# Side-chain replacements in a nanobody against a phosphonate metabolism protein

The target is a phosphonate metabolism protein from Roseobacteraceae.

Target sequence: MTYTRYAIYYTPPPGQFAELGARWLGWDIATGQPVGTPDLDIVATPRRYGFHATLKAPFFLVDGVTEDDLTCAFRDLAQNLAPVALEGLEVRRLGGFVALVPFGNTDALQSLAANCVTRLDALRAPMSEAERLRKTKPNMTQAHRQNLEKWGYAHVMDSFRFHMTLSGPLPKDIRDRVMAQAEAHFAPAQIVPLTISTITLVGERPDGTFKSIEQARLRDPQTGAAK

Starting nanobody, numbered sequentially along the chain: EVQLVESGGGLVKPGGSLRLSCAASGFSLRFYETAWFRQAPGKEREFVSAIDYDDDTYYADSVKGRFTISRDNAKNSLYLQMNSLRAEDTAVYYCARFSDSPDDDFPDGSTYWGQGTLVTVSS

In silico complex, binder last:
Amino acid sequence: MTYTRYAIYYTPPPGQFAELGARWLGWDIATGQPVGTPDLDIVATPRRYGFHATLKAPFFLVDGVTEDDLTCAFRDLAQNLAPVALEGLEVRRLGGFVALVPFGNTDALQSLAANCVTRLDALRAPMSEAERLRKTKPNMTQAHRQNLEKWGYAHVMDSFRFHMTLSGPLPKDIRDRVMAQAEAHFAPAQIVPLTISTITLVGERPDGTFKSIEQARLRDPQTGAAK
Amino acid sequence: EVQLVESGGGLVKPGGSLRLSCAASGFSLRFYETAWFRQAPGKEREFVSAIDYDDDTYYADSVKGRFTISRDNAKNSLYLQMNSLRAEDTAVYYCARFSDSPDDDFPDGSTYWGQGTLVTVSS
Repeated sequence: MTYTRYAIYYTPPPGQFAELGARWLGWDIATGQPVGTPDLDIVATPRRYGFHATLKAPFFLVDGVTEDDLTCAFRDLAQNLAPVALEGLEVRRLGGFVALVPFGNTDALQSLAANCVTRLDALRAPMSEAERLRKTKPNMTQAHRQNLEKWGYAHVMDSFRFHMTLSGPLPKDIRDRVMAQAEAHFAPAQIVPLTISTITLVGERPDGTFKSIEQARLRDPQTGAAK
Repeated sequence: EVQLVESGGGLVKPGGSLRLSCAASGFSLRFYETAWFRQAPGKEREFVSAIDYDDDTYYADSVKGRFTISRDNAKNSLYLQMNSLRAEDTAVYYCARFSDSPDDDFPDGSTYWGQGTLVTVSS
């Protein structure tokens, strides 16, 4: 199968959290197949991406770099990144959107995402003029503009904000209802606390849907000897 | 397909009024932040007014009290009522849709612009 773009995501490993996320969105990123009967009025925007948090946003490979080259670089990256312990995730509003977001200290998440961006940047094709126009926002800060120029994406480095999107944009009354529904849906997910112990190489298909290519375990920083 | 089509521009004398319209298709205005921007010759495009998905409205200081943004969800149209027009209001006015999503890759996070409508304020 030929993918048009690639990304580095956090996706939950197989288990209840992954299953709840797939059913909520109606898309299973692990199999690249629809599941369940989602409320498309709520989830259409994130659905094609699947349940994930972005660590390195979707990008085109630079000419001469193959998927195998990327996969090898991705594995090497994972072997050099430590797992991240979070106090947990909670349902919150991000402007008009509903998402799961971390609470507590997120410095290690910032570092994880920054490494995904910087260590794989040589494999990313330069941003086209069409991409630049599409990604340019009204009133972009200087920091966002500099990031877009350097990394192809505005919300990286100090502007990075870990989140797992649950909806498209929603009016306030609908958003409040959806937040309550999401809280109930994810209540059994056991995401307080949560350890980010894997990263996922994903591909965008020609039809715009995303599928997991490979999950890799992050290196355990523990150096103590087992007895 | 997301489209924004502005209309209602024209020539008006100082102190006059004009109402701009923006017809949206391919999405529902109620779900997004939408705004008016303007660009005078030789200047950068600047913010004029916005209305968000909570129906909160925002205005640049230079137009506050003279301009009123509104939308009609049934007609899926955005409006800018411009009163007490000044020569400094002469510009091409653009309708825009955008989102405060932190994920630029989402189609909803992309900025879409209309083609613009010219407003000329002169005697």

All structures and binding outcomes described here come from computation, and none has been measured.

## CDR2 and the flanks of CDR3

The starting nanobody is the first template, the design to beat. The first step, D54->Y in CDR2, is predicted to be highly damaging. In the template, D54 forms salt bridges with target R93 and R175, whereas the tyrosine variant cannot be placed reliably on the target. A carboxylate suits these positively charged arginines, and a bulky, neutral ring probably cannot stand in for it.

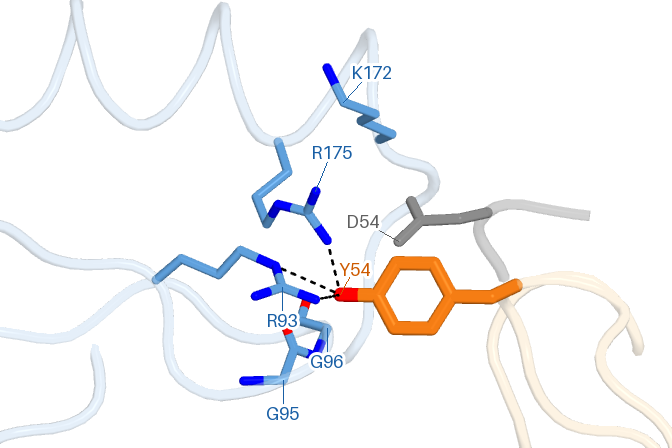
D54->Y is shown with the old side chain in gray, the new one in orange, and target R93, G95, G96, K172 and R175 in blue. The close-ups each come from a single predicted structure, whose polar contacts are dashed; the text follows the consensus of the predictions, so the two can differ.

With S110->G in CDR3, predicted affinity is lower. Serine only grazes target R134 and K137, and glycine grazes R134 alone. Elsewhere, binder D54 and Y112 gain contacts, while binder R30, F31 and Y53 lose some packing. Glycine may loosen the loop and shift how the nanobody sits, so the template keeps its serine.

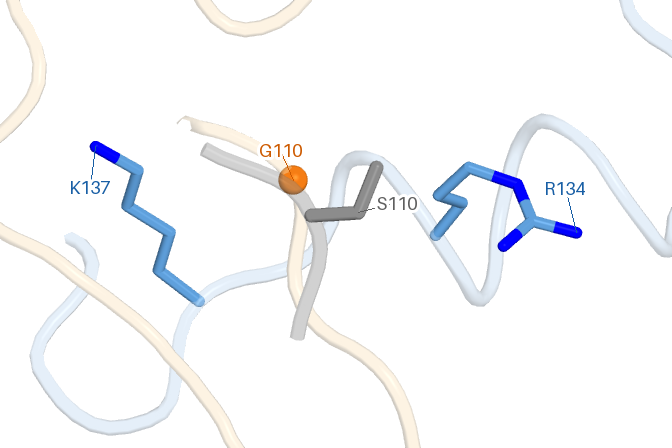
S110->G is shown beside target R134 and K137.

The CDR3 replacement D100->F is predicted to diminish binding sharply. D100 rests against target G95, but with phenylalanine no dependable bound arrangement emerges. Contact with a glycine means lying close to the target's backbone, where there may be too little room for an aromatic ring.

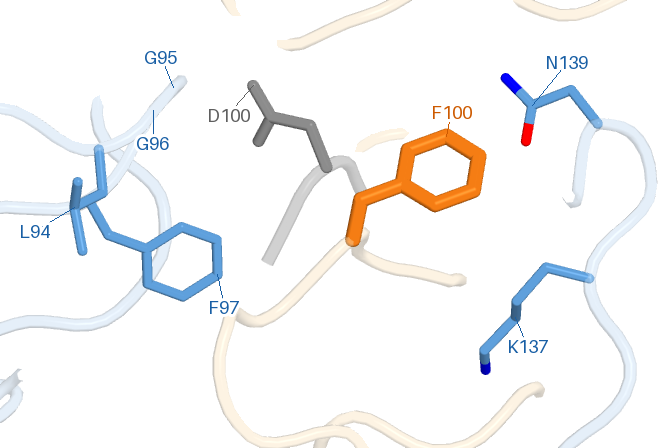
D100->F is shown with target L94, G95, G96, F97, K137 and N139.

Back in CDR2, the modelled interface deteriorates severely with D54->L. The template's salt bridges to target R93 and R175 give way to a complex too uncertain to interpret. Leucine is much closer to aspartate in size than tyrosine is, which suggests that the missing charge matters more than bulk.

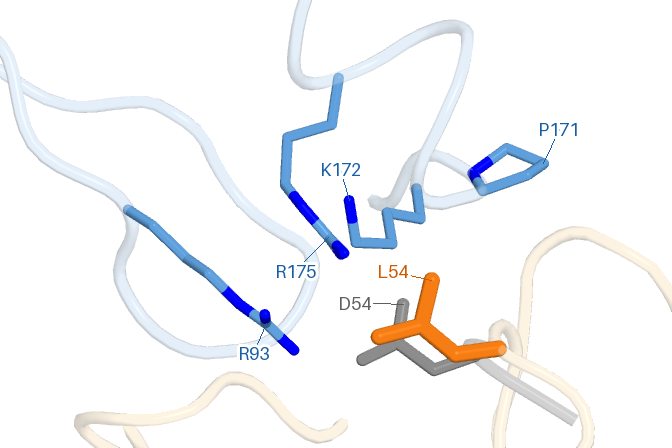
D54->L is laid onto the template's pose, near target R93, P171, K172 and R175.

## CDR1 and the patch around target P171

R30->H in CDR1 is predicted to be neutral. Arginine and histidine both lie against target P171, so this contact seems to need some side-chain surface more than arginine's length or charge. Without a gain, the replacement is not carried forward.

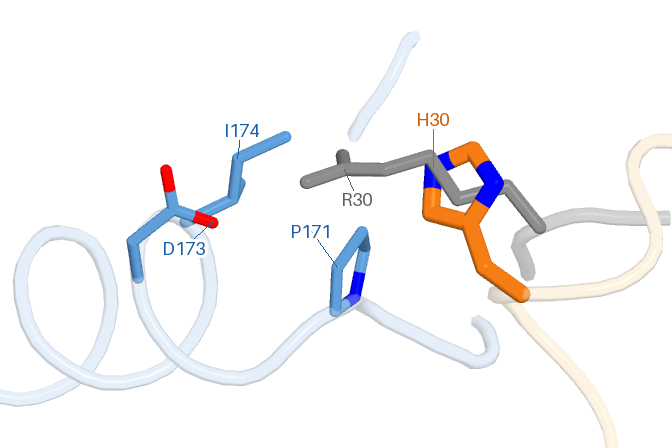
R30->H is shown with target P171, D173 and I174.

Next door in the binder, F31->L leaves predicted affinity about the same. Phenylalanine covers target L170, P171 and I174, while leucine covers P169, L170 and P171. This nonpolar patch apparently accepts either an aromatic or an aliphatic partner. The template retains F31.

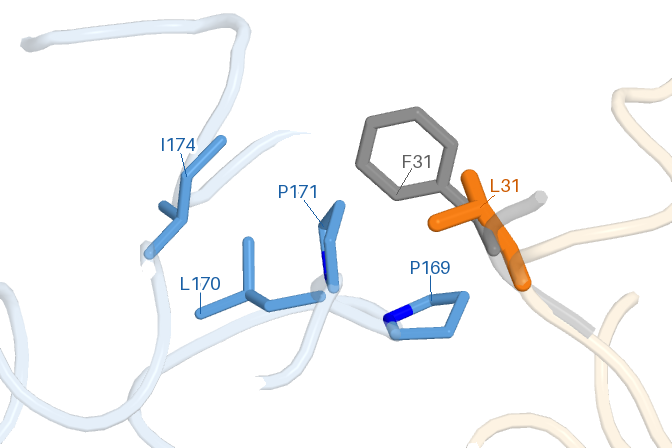
F31->L is shown with target P169, L170, P171 and I174.

## Along CDR3 and at the end of CDR1

D104->G in CDR3 is predicted to be strongly deleterious. D104 leans on target Y153, hydrogen-bonds to it through its own backbone, and also hydrogen-bonds to target H155. The glycine variant has no trustworthy placement. Removing the side chain probably costs both these interactions and some of the loop's shape.

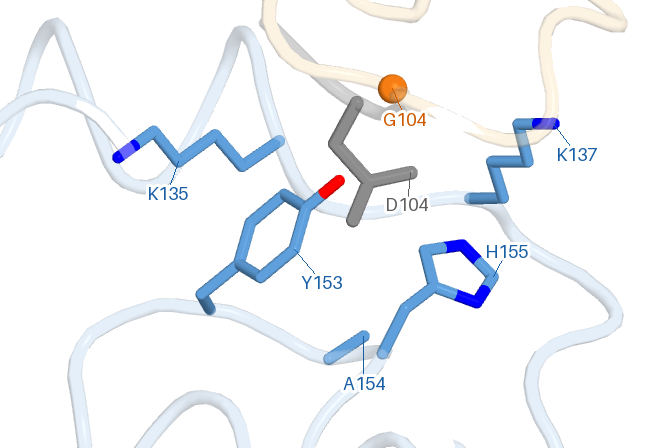
D104->G is shown with target K135, K137, Y153, A154 and H155.

Another step at binder position 100, D100->T, is predicted to diminish binding. Where aspartate sits against target G95, threonine only brushes G95 and G96. The penalty is smaller than with phenylalanine, consistent with a site that prefers aspartate's shape or charge and especially dislikes bulk. The starting design remains the template.

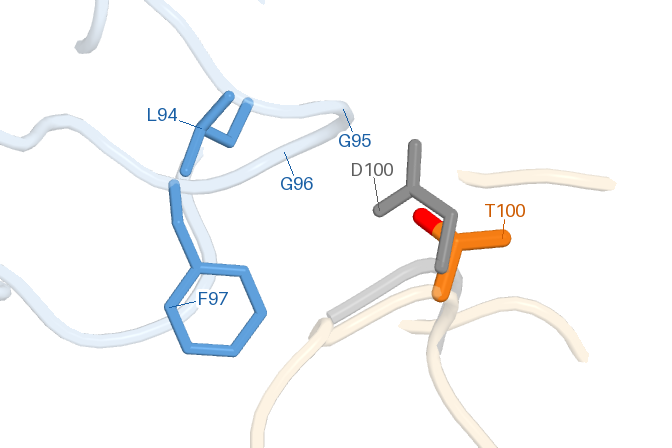
D100->T is shown with target L94, G95, G96 and F97.

With G109->S in CDR3, the modelled interface improves. Both residues make only glancing contact with target K137, but farther along the loop, binder P102 now meets target H155, and binder D103 gains packing and a hydrogen bond with target H163. Serine may help indirectly by restricting a backbone that glycine leaves flexible. This variant becomes the template.

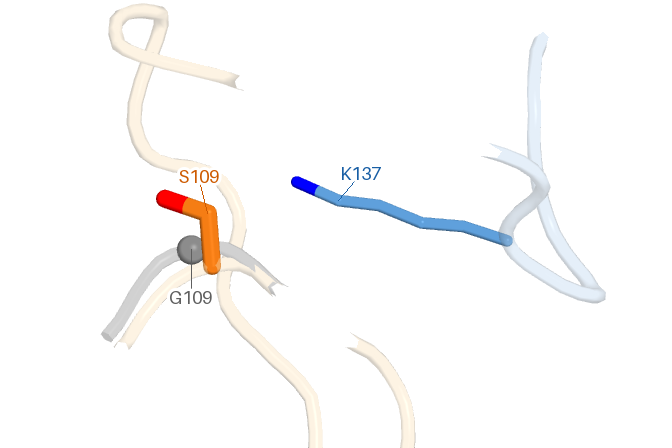
G109->S is shown beside target K137.

E33->I in CDR1 is predicted to be beneficial. Neither glutamate nor isoleucine holds a lasting contact with the target, so the contacts do not explain the result. An effect on the nanobody's own packing or charge is possible. The template now carries I33 along with S109.

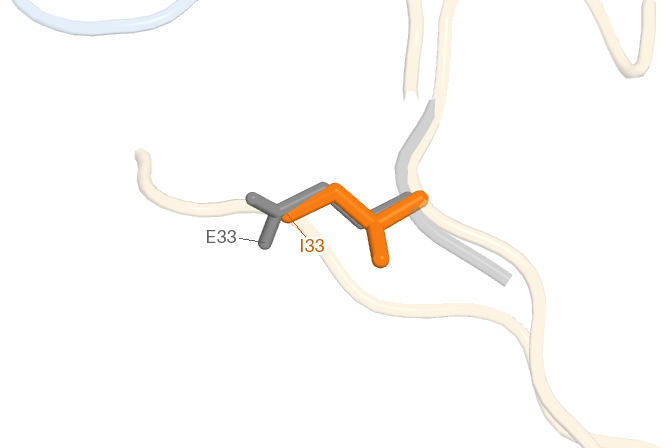
E33->I is shown with no target residue close enough to be drawn.

## The middle of CDR3

The binder replacement P102->I is predicted to be tolerated, with no clear change. In the current template, proline lies against target H163. Isoleucine keeps that contact, reaches target H155 and R161, and makes a backbone hydrogen bond to target Y153. The added contacts may be offset by the loss of proline's rigidity, and P102 stays.

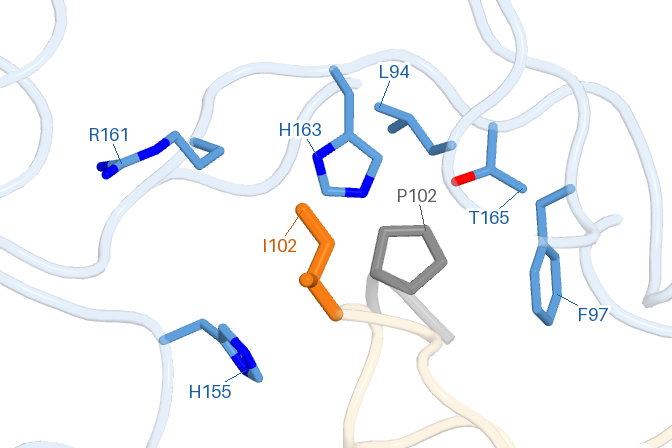
P102->I is shown with target L94, F97, H155, R161, H163 and T165.

One binder position along, D103->Y makes predicted affinity much lower. Aspartate touches target H163 and hydrogen-bonds to H163 and T165, whereas tyrosine lies against target L94, R161 and H163 without those bonds. Binder P107 gains contact with target Y49, but binder P102 leaves target H163, and binder D104 loses its salt bridge to target K137 and its hydrogen bond to target H155. The large ring appears to disturb a polar network shared with its neighbours.

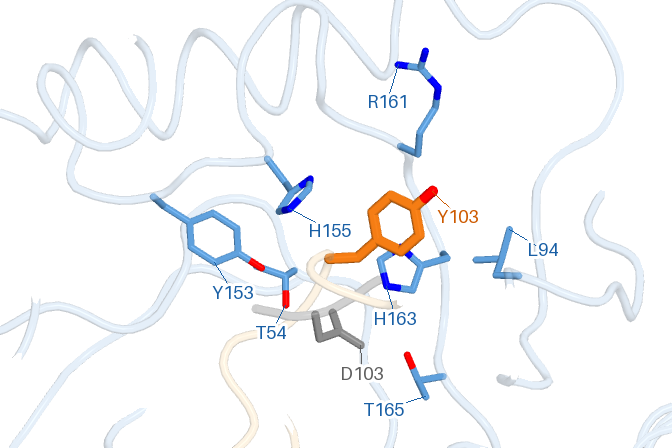
D103->Y is shown with target residues including L94, Y153, H155, R161, H163 and T165.

The binder step D105->G is predicted to be very damaging. D105 forms salt bridges with target R5 and R134, hydrogen-bonds to target Y49 and R134, and nestles against target Y49 and P58. Glycine keeps only the backbone hydrogen bond to Y49, and binder D104 again loses its bond to target H155. New contacts from binder F31 and T111 apparently cannot make up for removing a carboxylate from this basic site. The template is unchanged.

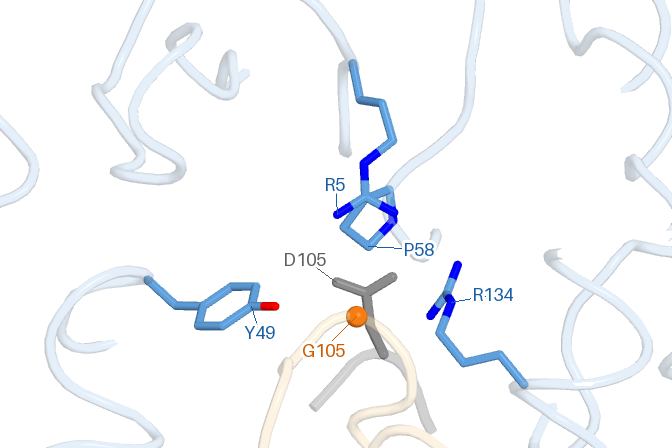
D105->G is shown with target R5, Y49, P58 and R134.

## Beside target R134, R93 and R175

S110->R in CDR3 is predicted to boost binding. Like serine, arginine only skims target R134, and their like charges offer no direct explanation. Elsewhere, binder D103 trades its contacts with target H163 and T165 for a hydrogen bond to target Y153. Binder P102 gains a backbone hydrogen bond to target H163, and binder D104 settles against target H155. As with glycine at this position, the effect may work through loop shape. R110 joins the template.

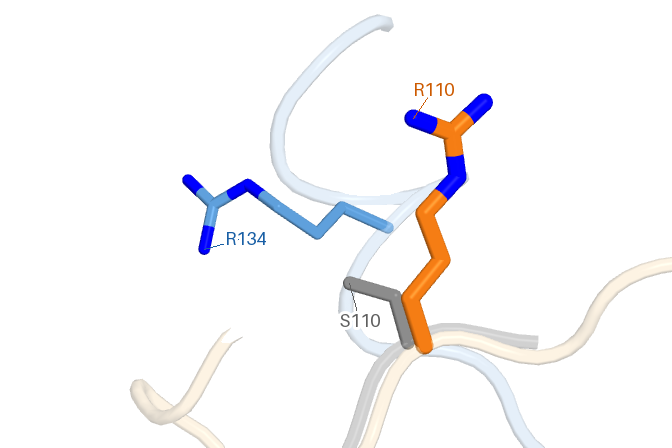
S110->R is shown beside target R134.

With D54->H in CDR2, the modelled interface deteriorates greatly. Histidine touches target K172 and R175 and hydrogen-bonds to R175, but aspartate's salt bridges to target R93 and R175 are gone. CDR3 contacts also shift, with gains at binder F98, S101 and P102 and losses at target G95, G96 and F97. Tyrosine, leucine and histidine all lack a negative charge, the likeliest reason they fare alike. D54 stays.

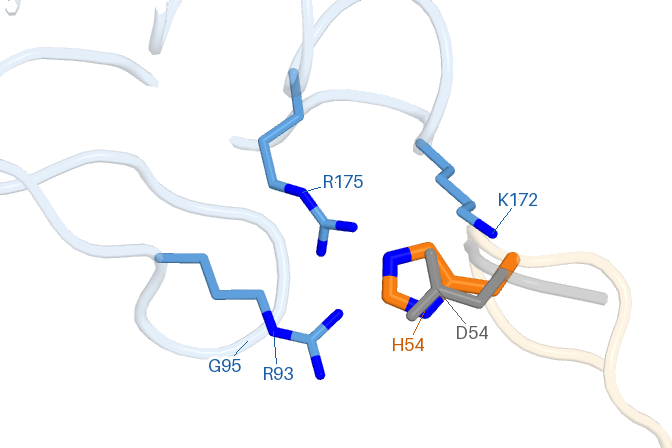
D54->H is shown with target R93, G95, K172 and R175.

## The whole interface

The best design of the series combines E33->I, G109->S and S110->R. Its predicted affinity is much higher than that of the starting nanobody, and its interface is modelled with confidence.

Final nanobody: EVQLVESGGGLVKPGGSLRLSCAASGFSLRFYITAWFRQAPGKEREFVSAIDYDDDTYYADSVKGRFTISRDNAKNSLYLQMNSLRAEDTAVYYCARFSDSPDDDFPDSRTYWGQGTLVTVSS

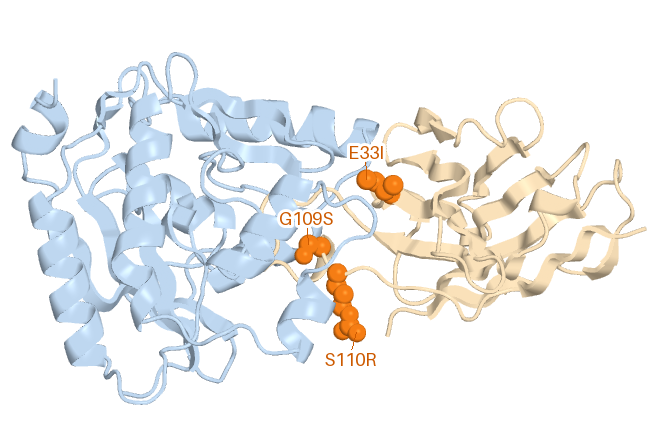
The final complex is shown with the target in pale blue, the binder in pale orange, and the side chains from E33->I, G109->S and S110->R as orange spheres.

Above all, the predictions favor aspartates facing this target's basic and polar residues. Binder D54 pairs with target R93 and R175, binder D105 with target R5 and Y49, and binder D104 with target K137, Y153 and H155. Aspartate is also preferred at binder position 103, which bonds to target Y153, and at position 100, which lies against target G95 and G96.

Nonpolar contacts accompany these anchors. Binder position 31 accepts phenylalanine or leucine against the patch around target P171, while position 30 accepts arginine or histidine and position 102 proline or isoleucine. Binder Y53 covers target G95 and G96, and binder F106 sits among target T45, P46, Y49 and T165, although no step tests either.

At binder positions with little or no direct contact, the predictions favor isoleucine at 33, serine at 109 and arginine at 110, perhaps because they support the loops. They disfavor glycine at 104, 105, 109 and 110, aromatic rings at 100 and 103, and giving up the negative charge at 54.